An antibody Fv against a Bradyrhizobium integrase

The starting design was an antibody Fv seated against the helices of an integrase from Bradyrhizobium, possibly a single domain of that protein. All structures and binding outcomes described here were computed rather than measured.

Target sequence: MNPKSKLYQPDHWRSRAEATRKKAEGLAYGKPRDRLLNVAIEYDKLARRAQEWQTRRSEDETWSEREL

Starting design: VH: QVQLQQSGPELEKPGASVKISCKASGYTFTDYFMNWVKQSHGKSLEWIGLINPSKGKTSYNQKFRGKATLTVDKSSSTAYMDLLSLTSEDSAVYFCARLERIISSFDYWGSGTPVTVSS VL: DIELTQSPAIMSASPGEKVTMTCSASSSVVLIHWYQQKSGTSPKRWIYDALILDSGVPGRFSGSGSGNSYSLTISSVEAEDDATYYCQQGLRFPLTFGSGTKVEIK

Predicted structure:
Amino acid sequence: MNPKSKLYQPDHWRSRAEATRKKAEGLAYGKPRDRLLNVAIEYDKLARRAQEWQTRRSEDETWSEREL
Amino acid sequence: QVQLQQSGPELEKPGASVKISCKASGYTFTDYFMNWVKQSHGKSLEWIGLINPSKGKTSYNQKFRGKATLTVDKSSSTAYMDLLSLTSEDSAVYFCARLERIISSFDYWGSGTPVTVSS
Amino acid sequence: DIELTQSPAIMSASPGEKVTMTCSASSSVVLIHWYQQKSGTSPKRWIYDALILDSGVPGRFSGSGSGNSYSLTISSVEAEDDATYYCQQGLRFPLTFGSGTKVEIK
Repeated sequence: MNPKSKLYQPDHWRSRAEATRKKAEGLAYGKPRDRLLNVAIEYDKLARRAQEWQTRRSEDETWSEREL
Repeated sequence: QVQLQQSGPELEKPGASVKISCKASGYTFTDYFMNWVKQSHGKSLEWIGLINPSKGKTSYNQKFRGKATLTVDKSSSTAYMDLLSLTSEDSAVYFCARLERIISSFDYWGSGTPVTVSS
Repeated sequence: DIELTQSPAIMSASPGEKVTMTCSASSSVVLIHWYQQKSGTSPKRWIYDALILDSGVPGRFSGSGSGNSYSLTISSVEAEDDATYYCQQGLRFPLTFGSGTKVEIK
């Protein structure tokens, strides 16, 4: 499978977020753990970006104007 | 095969304006944002802004608002950048580059347009 | 704006050496891309999403890192690797680039 095509799939980014959260759960409270939790949040945002892009294609509306 | 073909070198005087072009081929022009990047002295890369060719909407790096104006002509699959009120600090090579939307990487670049502003 | 600091600015290497360059972000980013630019040419996307080699990129190149610290490694440099390498973050606008690492092959 072309790695590039997965970048447009929301579940790709959701899986990264979940894996990252699981990694953080194995760490003691502190900065390393907090950094991983912040990374997971960014992956959730990328999942939303990919989801909005898929929805946007079918509705042909102002998606690009909102996030820029 | 994606190609971004840019217009040729420009030599201008301070205070002038220049319009450079970037003709796209090998893909659906309206499916990707077109971006412009400034390279000064063969080193620093600065993102100028982007245009959504489908609707003509733009977003600019604040540093270049009032300096650069981005437009497109969908019928010719060509993006344009106007640089206004040129100074010697605008002397650079200017690239157009196609943006891969989700990850915001530049997967294809134009050939570059040198702009020289002599005073 | 997210600032990207590349290190070193310039390095020399002999064919066969392993080289590593770094890209440090002023805040946590998750989208780092790398570009190769040979003198007098346009940049080419080289590594994207930190780890993925673009089409045609030799297997001696690799990317690593997470959060705010990323690296590009060439396991055994070749003469054709003589170029400047730039990192770029794709997370927040304005999109920003590092200042580059120039690799000179002896």

Binder residues carry H: or L: for the heavy or light chain and are numbered sequentially along each chain; target residues have no prefix.

CDR-H3 supplied a hydrophobic centre. H:Ile102 lay among Tyr8, Trp13, Arg49, Ala50 and Trp53 and made a backbone hydrogen bond to Arg49, while H:Ile103 rested on Leu7 and Trp13. Alongside, L:Val30 covered Val39, Glu42 and Tyr43, and L:Leu31 met Trp13 and Leu46. Salt bridges joined L:Asp49 to Arg16, L:Arg92 to Glu42 and H:Lys57 to Glu65. Each trial was compared with its parent, the best design up to that point.

In trial 1, H:p.Asp31Ser sharply reduced predicted binding. This CDR-H1 aspartate had no stable contact with the target, yet the variant could not be placed with confidence. The contacts did not explain the loss.

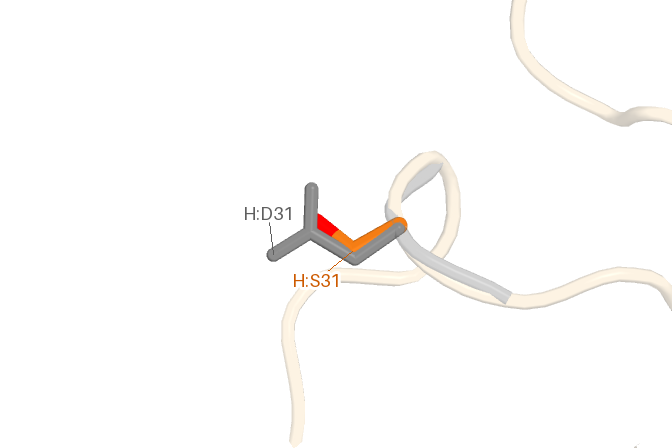
H:p.Asp31Ser is overlaid on the parent pose, old side chain gray and new orange, with no target residue (blue in other close-ups) near enough to draw. Here and below, any dashes link polar atoms that lie close in one sampled model; the discussion ignores those that don't recur across predictions.

Trial 2, H:p.Ile102Thr, was predicted to be very harmful. Isoleucine had nestled among three aromatic rings, and with threonine no reliable binding mode emerged. A hydroxyl was probably a poor match for such greasy surroundings.

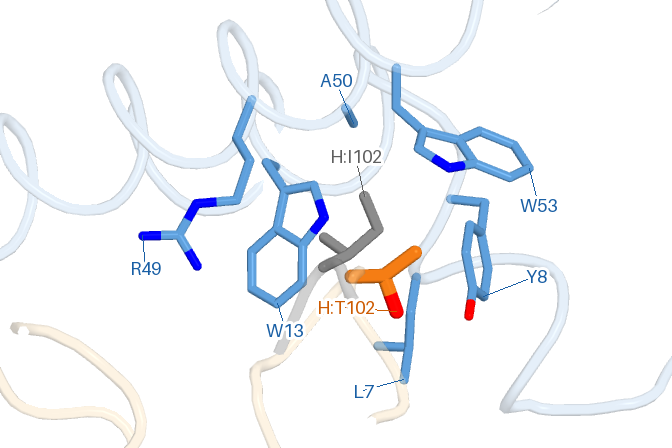
H:p.Ile102Thr is overlaid on the parent pose among Tyr8, Trp13, Arg49 and Trp53.

With L:p.Tyr48Lys in trial 3, predicted affinity decreased steeply. This framework tyrosine had leaned on Leu7, whereas the lysine variant had no dependable placement. Trading an aromatic surface for a positive charge near the target's Lys4 may have been doubly costly.

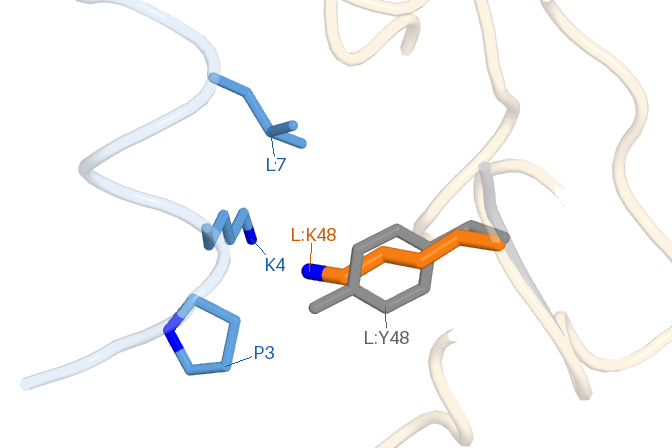
L:p.Tyr48Lys is overlaid on the parent pose beside Pro3, Lys4 and Leu7.

Trial 4 introduced H:p.Arg101Asp, and the modelled interface improved. Aspartate preserved this CDR-H3 position's contact with Trp53 and added a hydrogen bond to Trp63. A short hydrogen-bond acceptor apparently suited the site better than a long cation, and the variant became the parent.

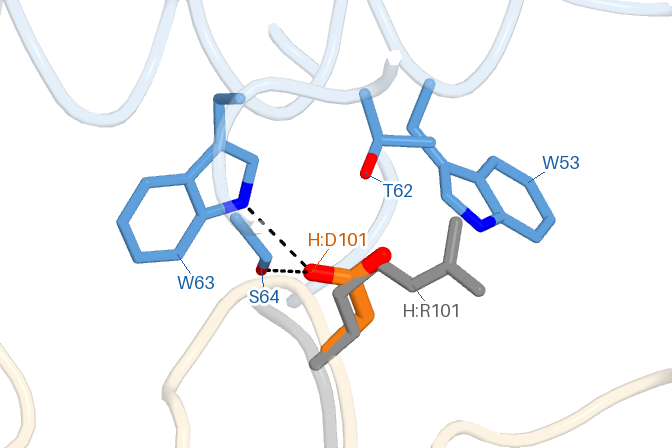
H:p.Arg101Asp is shown with Trp53, Thr62, Trp63 and Ser64.

In trial 5, L:p.Arg92Glu was expected to hurt binding. The CDR-L3 arginine had paired with Glu42 despite lying near Lys45; glutamate engaged neither. The pose shifted, bringing L:Phe93 against Arg66 and taking L:Leu31 off Trp13. The salt bridge seemed to matter more than relief from the neighbouring positive charge.

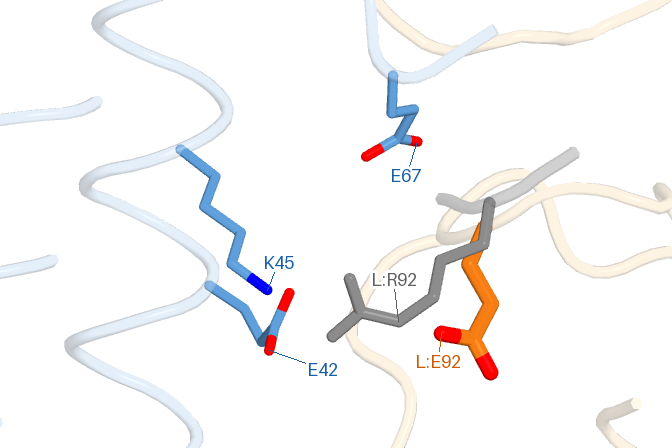
L:p.Arg92Glu is shown with Glu42, Lys45 and Glu67.

Trial 6, H:p.Ile103Leu, greatly reduced predicted binding. Isoleucine had fitted against Leu7 and Trp13, but its isomer gave no convincing complex. Since size and hydrophobicity hardly changed, the beta-branched shape probably mattered, either for packing or for the loop's conformation.

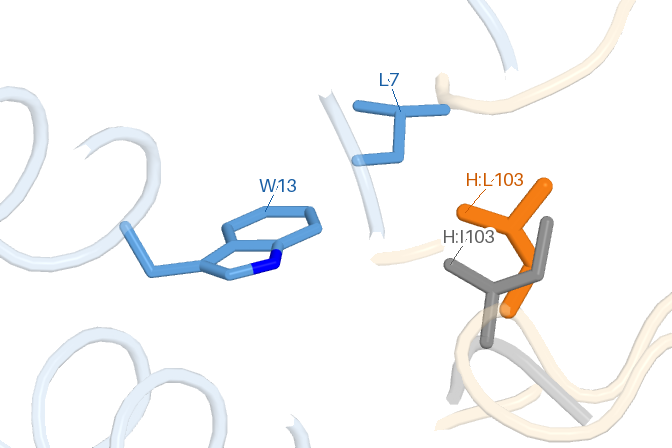
H:p.Ile103Leu appears beside Leu7 and Trp13.

H:p.Ser54Lys, in trial 7, was predicted to be harmless. The CDR-H2 serine had no regular partner, and lysine reached Asp60 without forming a salt bridge. That extra touch brought no clear gain, and the mutation was not kept.

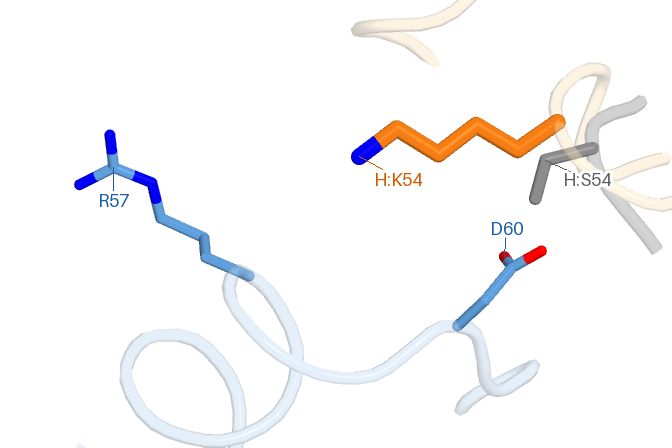
H:p.Ser54Lys appears beside Arg57 and Asp60.

After L:p.Leu31Val in trial 8, predicted binding was essentially unchanged. The shorter CDR-L1 side chain held Leu46 but lost Trp13, while L:Leu91 gained contact with Leu46, perhaps compensating. The parent kept its leucine.

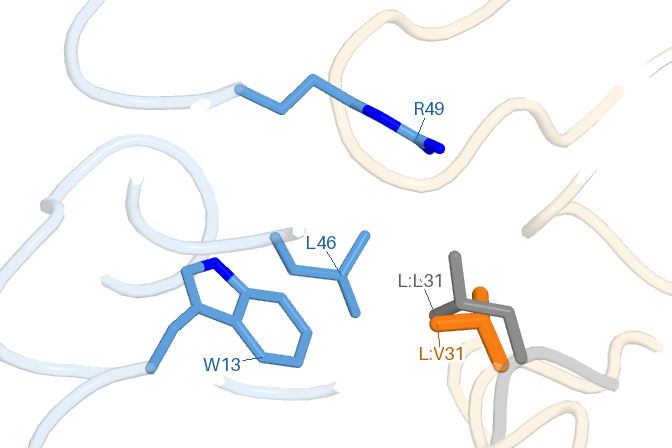
L:p.Leu31Val is shown with Trp13, Leu46 and Arg49.

Trial 9 combined H:p.Ile103Tyr/H:p.Asp107Tyr, and the modelled interface deteriorated badly. H:Ile103 had contacted Leu7 and Trp13, H:Asp107 had no consistent target contact, and the double mutant found no reliable position. The earlier leucine result cast suspicion on H:Tyr103, but the two effects could not be separated.

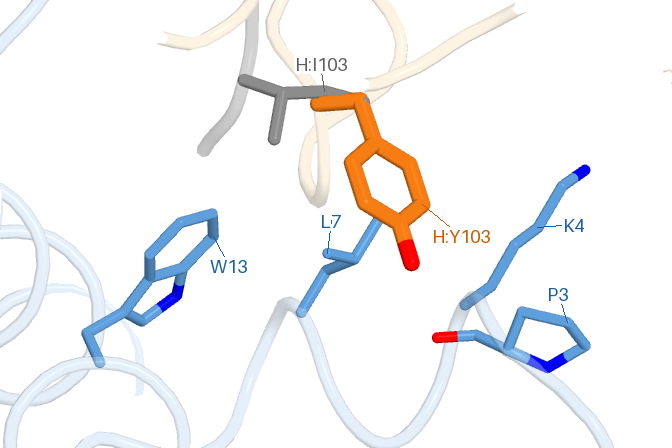
H:p.Ile103Tyr is overlaid on the parent pose near Pro3, Lys4, Leu7 and Trp13.

The pair in trial 10, H:p.Ser59Asp/L:p.Leu91Tyr, was expected to hurt severely. In the parent, H:Ser59 of CDR-H2 touched Leu68, and L:Leu91 of CDR-L3 lay against Glu42 with a backbone hydrogen bond to Arg49. The variant's placement was uncertain. A charge beside Leu68, a bulky ring beside Glu42, or both could have been responsible.

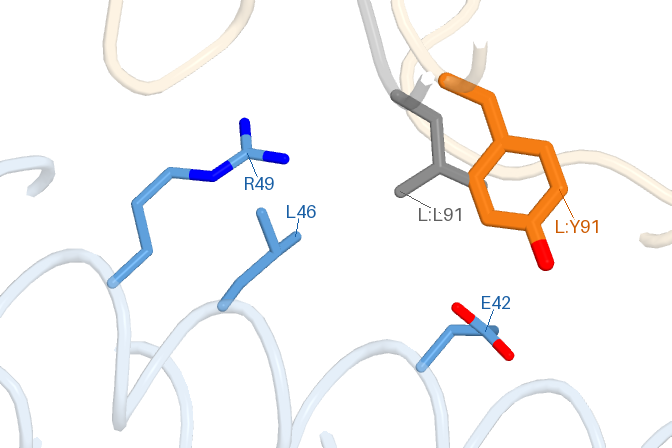
L:p.Leu91Tyr is shown with Glu42, Leu46 and Arg49.

With H:p.Tyr32His in trial 11, predicted affinity increased. Neither ring at this CDR-H1 position engaged the target steadily, so the contacts offered no explanation. The histidine was carried forward alongside H:Asp101.

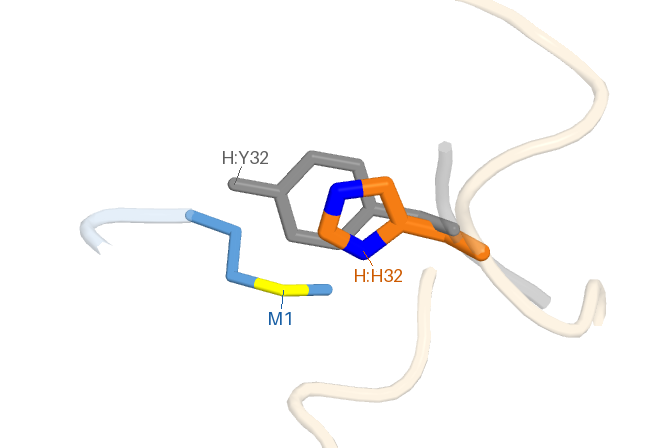
H:p.Tyr32His appears with the target's Met1.

Trial 12, H:p.Ile102Val, left predicted binding about the same. Valine gave up packing against Arg49 but retained the backbone hydrogen bond and the contacts with Tyr8, Trp13, Ala50 and Trp53. Because valine and threonine are nearly the same shape, this suggested that polarity had been threonine's problem. Isoleucine stayed in the parent.

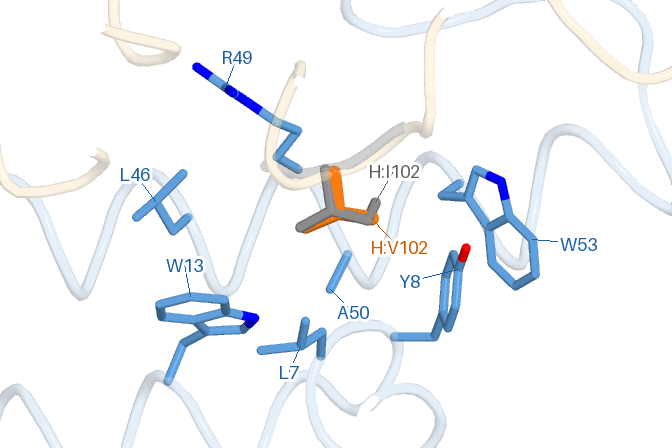
H:p.Ile102Val sits among Tyr8, Trp13, Arg49, Ala50 and Trp53.

In trial 13, H:p.Lys57Arg was predicted to be neutral. In this parent the CDR-H2 lysine no longer held its original salt bridge. Arginine lay against Glu65 without restoring that bridge, and was not adopted.

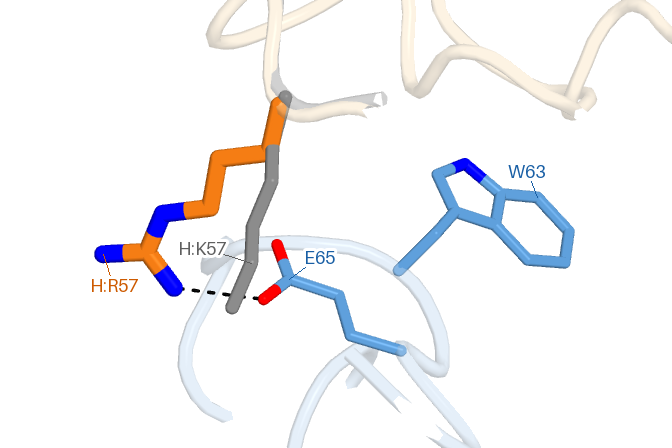
H:p.Lys57Arg is shown with Trp63 and Glu65.

Trial 14 made L:p.Leu91Lys, and predicted affinity decreased drastically. Leucine's contacts with Glu42 and Arg49 gave way to a complex too uncertain to interpret. Although lysine might have paired with Glu42, it would also have put a positive charge close to Arg49, a plausible source of trouble.

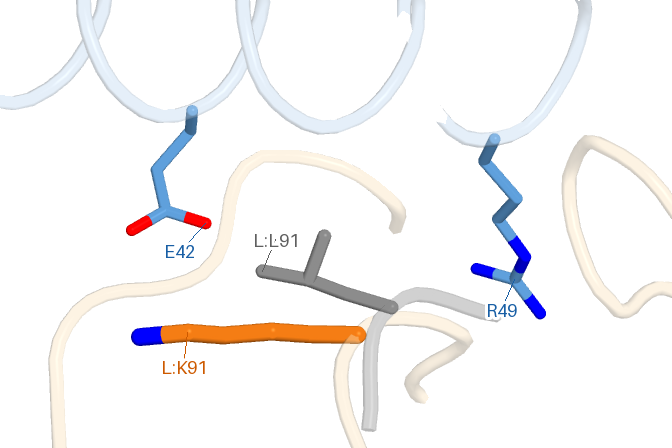
L:p.Leu91Lys appears beside Glu42 and Arg49.

H:p.Ile102Trp, in trial 15, was predicted to be highly harmful. Where isoleucine had occupied the aromatic pocket, tryptophan yielded no trustworthy pose. Taken with threonine and valine, this pointed to a site that accepted a modest aliphatic group but neither a hydroxyl nor a large ring.

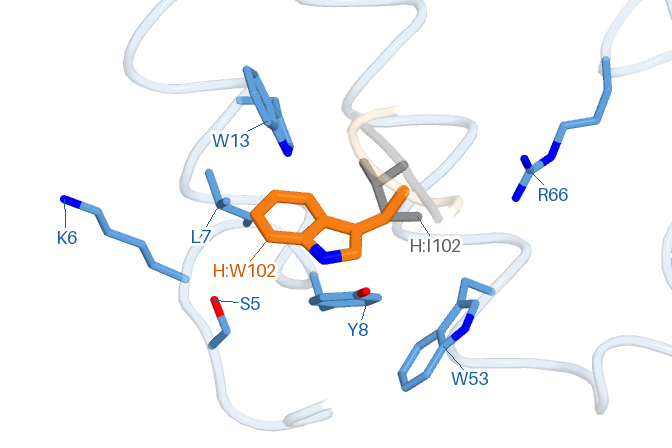
H:p.Ile102Trp is overlaid on the parent pose near Leu7, Tyr8, Trp13 and Trp53.

In trial 16, H:p.Lys57Glu reduced predicted binding. Neither residue made a lasting contact, so no lost interaction accounted for it. Longer-range repulsion from the target's acidic C-terminal stretch was a possibility, consistent with arginine having been tolerated.

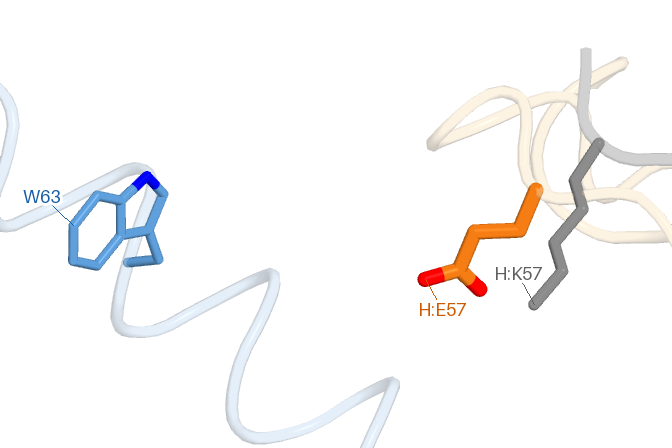
H:p.Lys57Glu is shown near Trp63.

Trial 17 brought H:p.Asp101Pro/H:p.Ser104Arg into CDR-H3, and the modelled interface improved. H:Asp101 by then touched only Trp53, whereas proline met both Trp53 and Tyr8. H:Ser104 had merely grazed Arg49; arginine lay against Arg49 and Trp63 and formed a salt bridge with Glu67. These gains presumably outweighed the closeness of two positive charges and the loss of H:Ile102's packing against Arg49. Neither mutation could be credited alone, and both entered the parent.

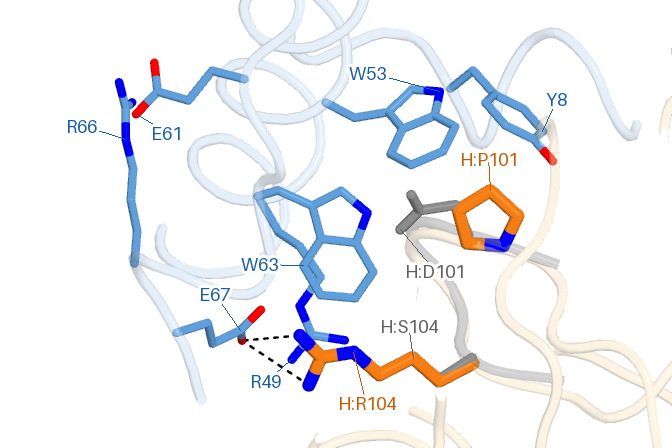
H:p.Asp101Pro/H:p.Ser104Arg is shown with Tyr8, Arg49, Trp53, Trp63 and Glu67.

In trial 18, L:p.Leu91Asn was expected to help. Asparagine kept the backbone hydrogen bond to Arg49 and replaced leucine's simple packing against Glu42 with a hydrogen bond. A compact, neutral amide probably suited this spot between opposite charges better than leucine, the long charged lysine or the tyrosine tried in a pair. The mutation was kept.

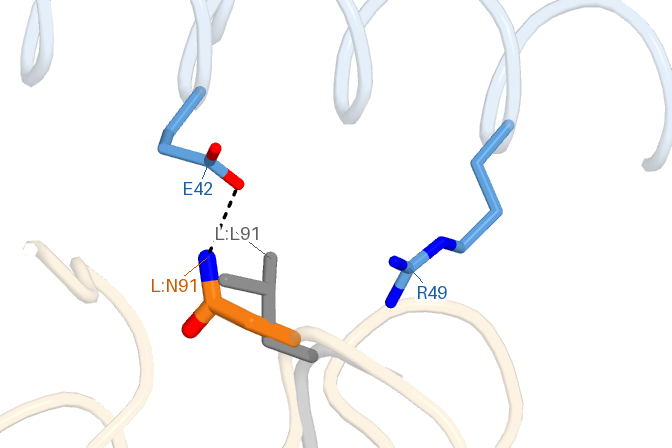
L:p.Leu91Asn appears beside Glu42 and Arg49.

That variant was the best design overall, with predicted binding greatly improved over the start and a confidently modelled interface. Its net changes were H:p.Tyr32His/H:p.Arg101Pro/H:p.Ser104Arg/L:p.Leu91Asn.

Final design: VH: QVQLQQSGPELEKPGASVKISCKASGYTFTDHFMNWVKQSHGKSLEWIGLINPSKGKTSYNQKFRGKATLTVDKSSSTAYMDLLSLTSEDSAVYFCARLEPIIRSFDYWGSGTPVTVSS VL: DIELTQSPAIMSASPGEKVTMTCSASSSVVLIHWYQQKSGTSPKRWIYDALILDSGVPGRFSGSGSGNSYSLTISSVEAEDDATYYCQQGNRFPLTFGSGTKVEIK

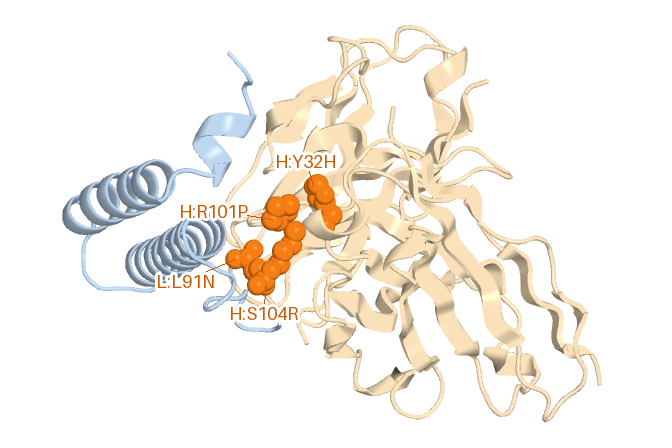
The whole final complex is shown with the target pale blue, the binder pale orange and the side chains that differ from the start as orange spheres.

Against this target, the predictions favoured a closely fitted hydrophobic CDR-H3 on the patch formed by Leu7, Tyr8, Trp13, Ala50 and Trp53. That meant isoleucine or valine at H:102 and isoleucine at H:103. They also favoured H:Pro101 together with H:Arg104, although the arginine's contacts with Trp63 and Glu67 did not persist in the final model. There H:Glu100 secured the edge of the patch through a salt bridge to Lys4 and a hydrogen bond to Tyr8.

On the light chain, the favoured arrangement placed aliphatic residues at L:30 and L:31 against Leu46, kept L:Tyr48 on Leu7, and retained the untested L:Asp49 bridge to Arg16. Glu42 was best met by a small neutral hydrogen-bond donor at L:91 and a positive charge at L:92, while Arg49 was held by backbone hydrogen bonds involving H:Ile102, L:Gly90 and L:Asn91.

The predictions argued against polarity or bulk at H:102, altered branching at H:103, lysine at L:48 or L:91, and glutamate at L:92 or H:57. They also preferred aspartate at H:31 and histidine at H:32, so even positions with no stable target contact could not be assumed free to vary.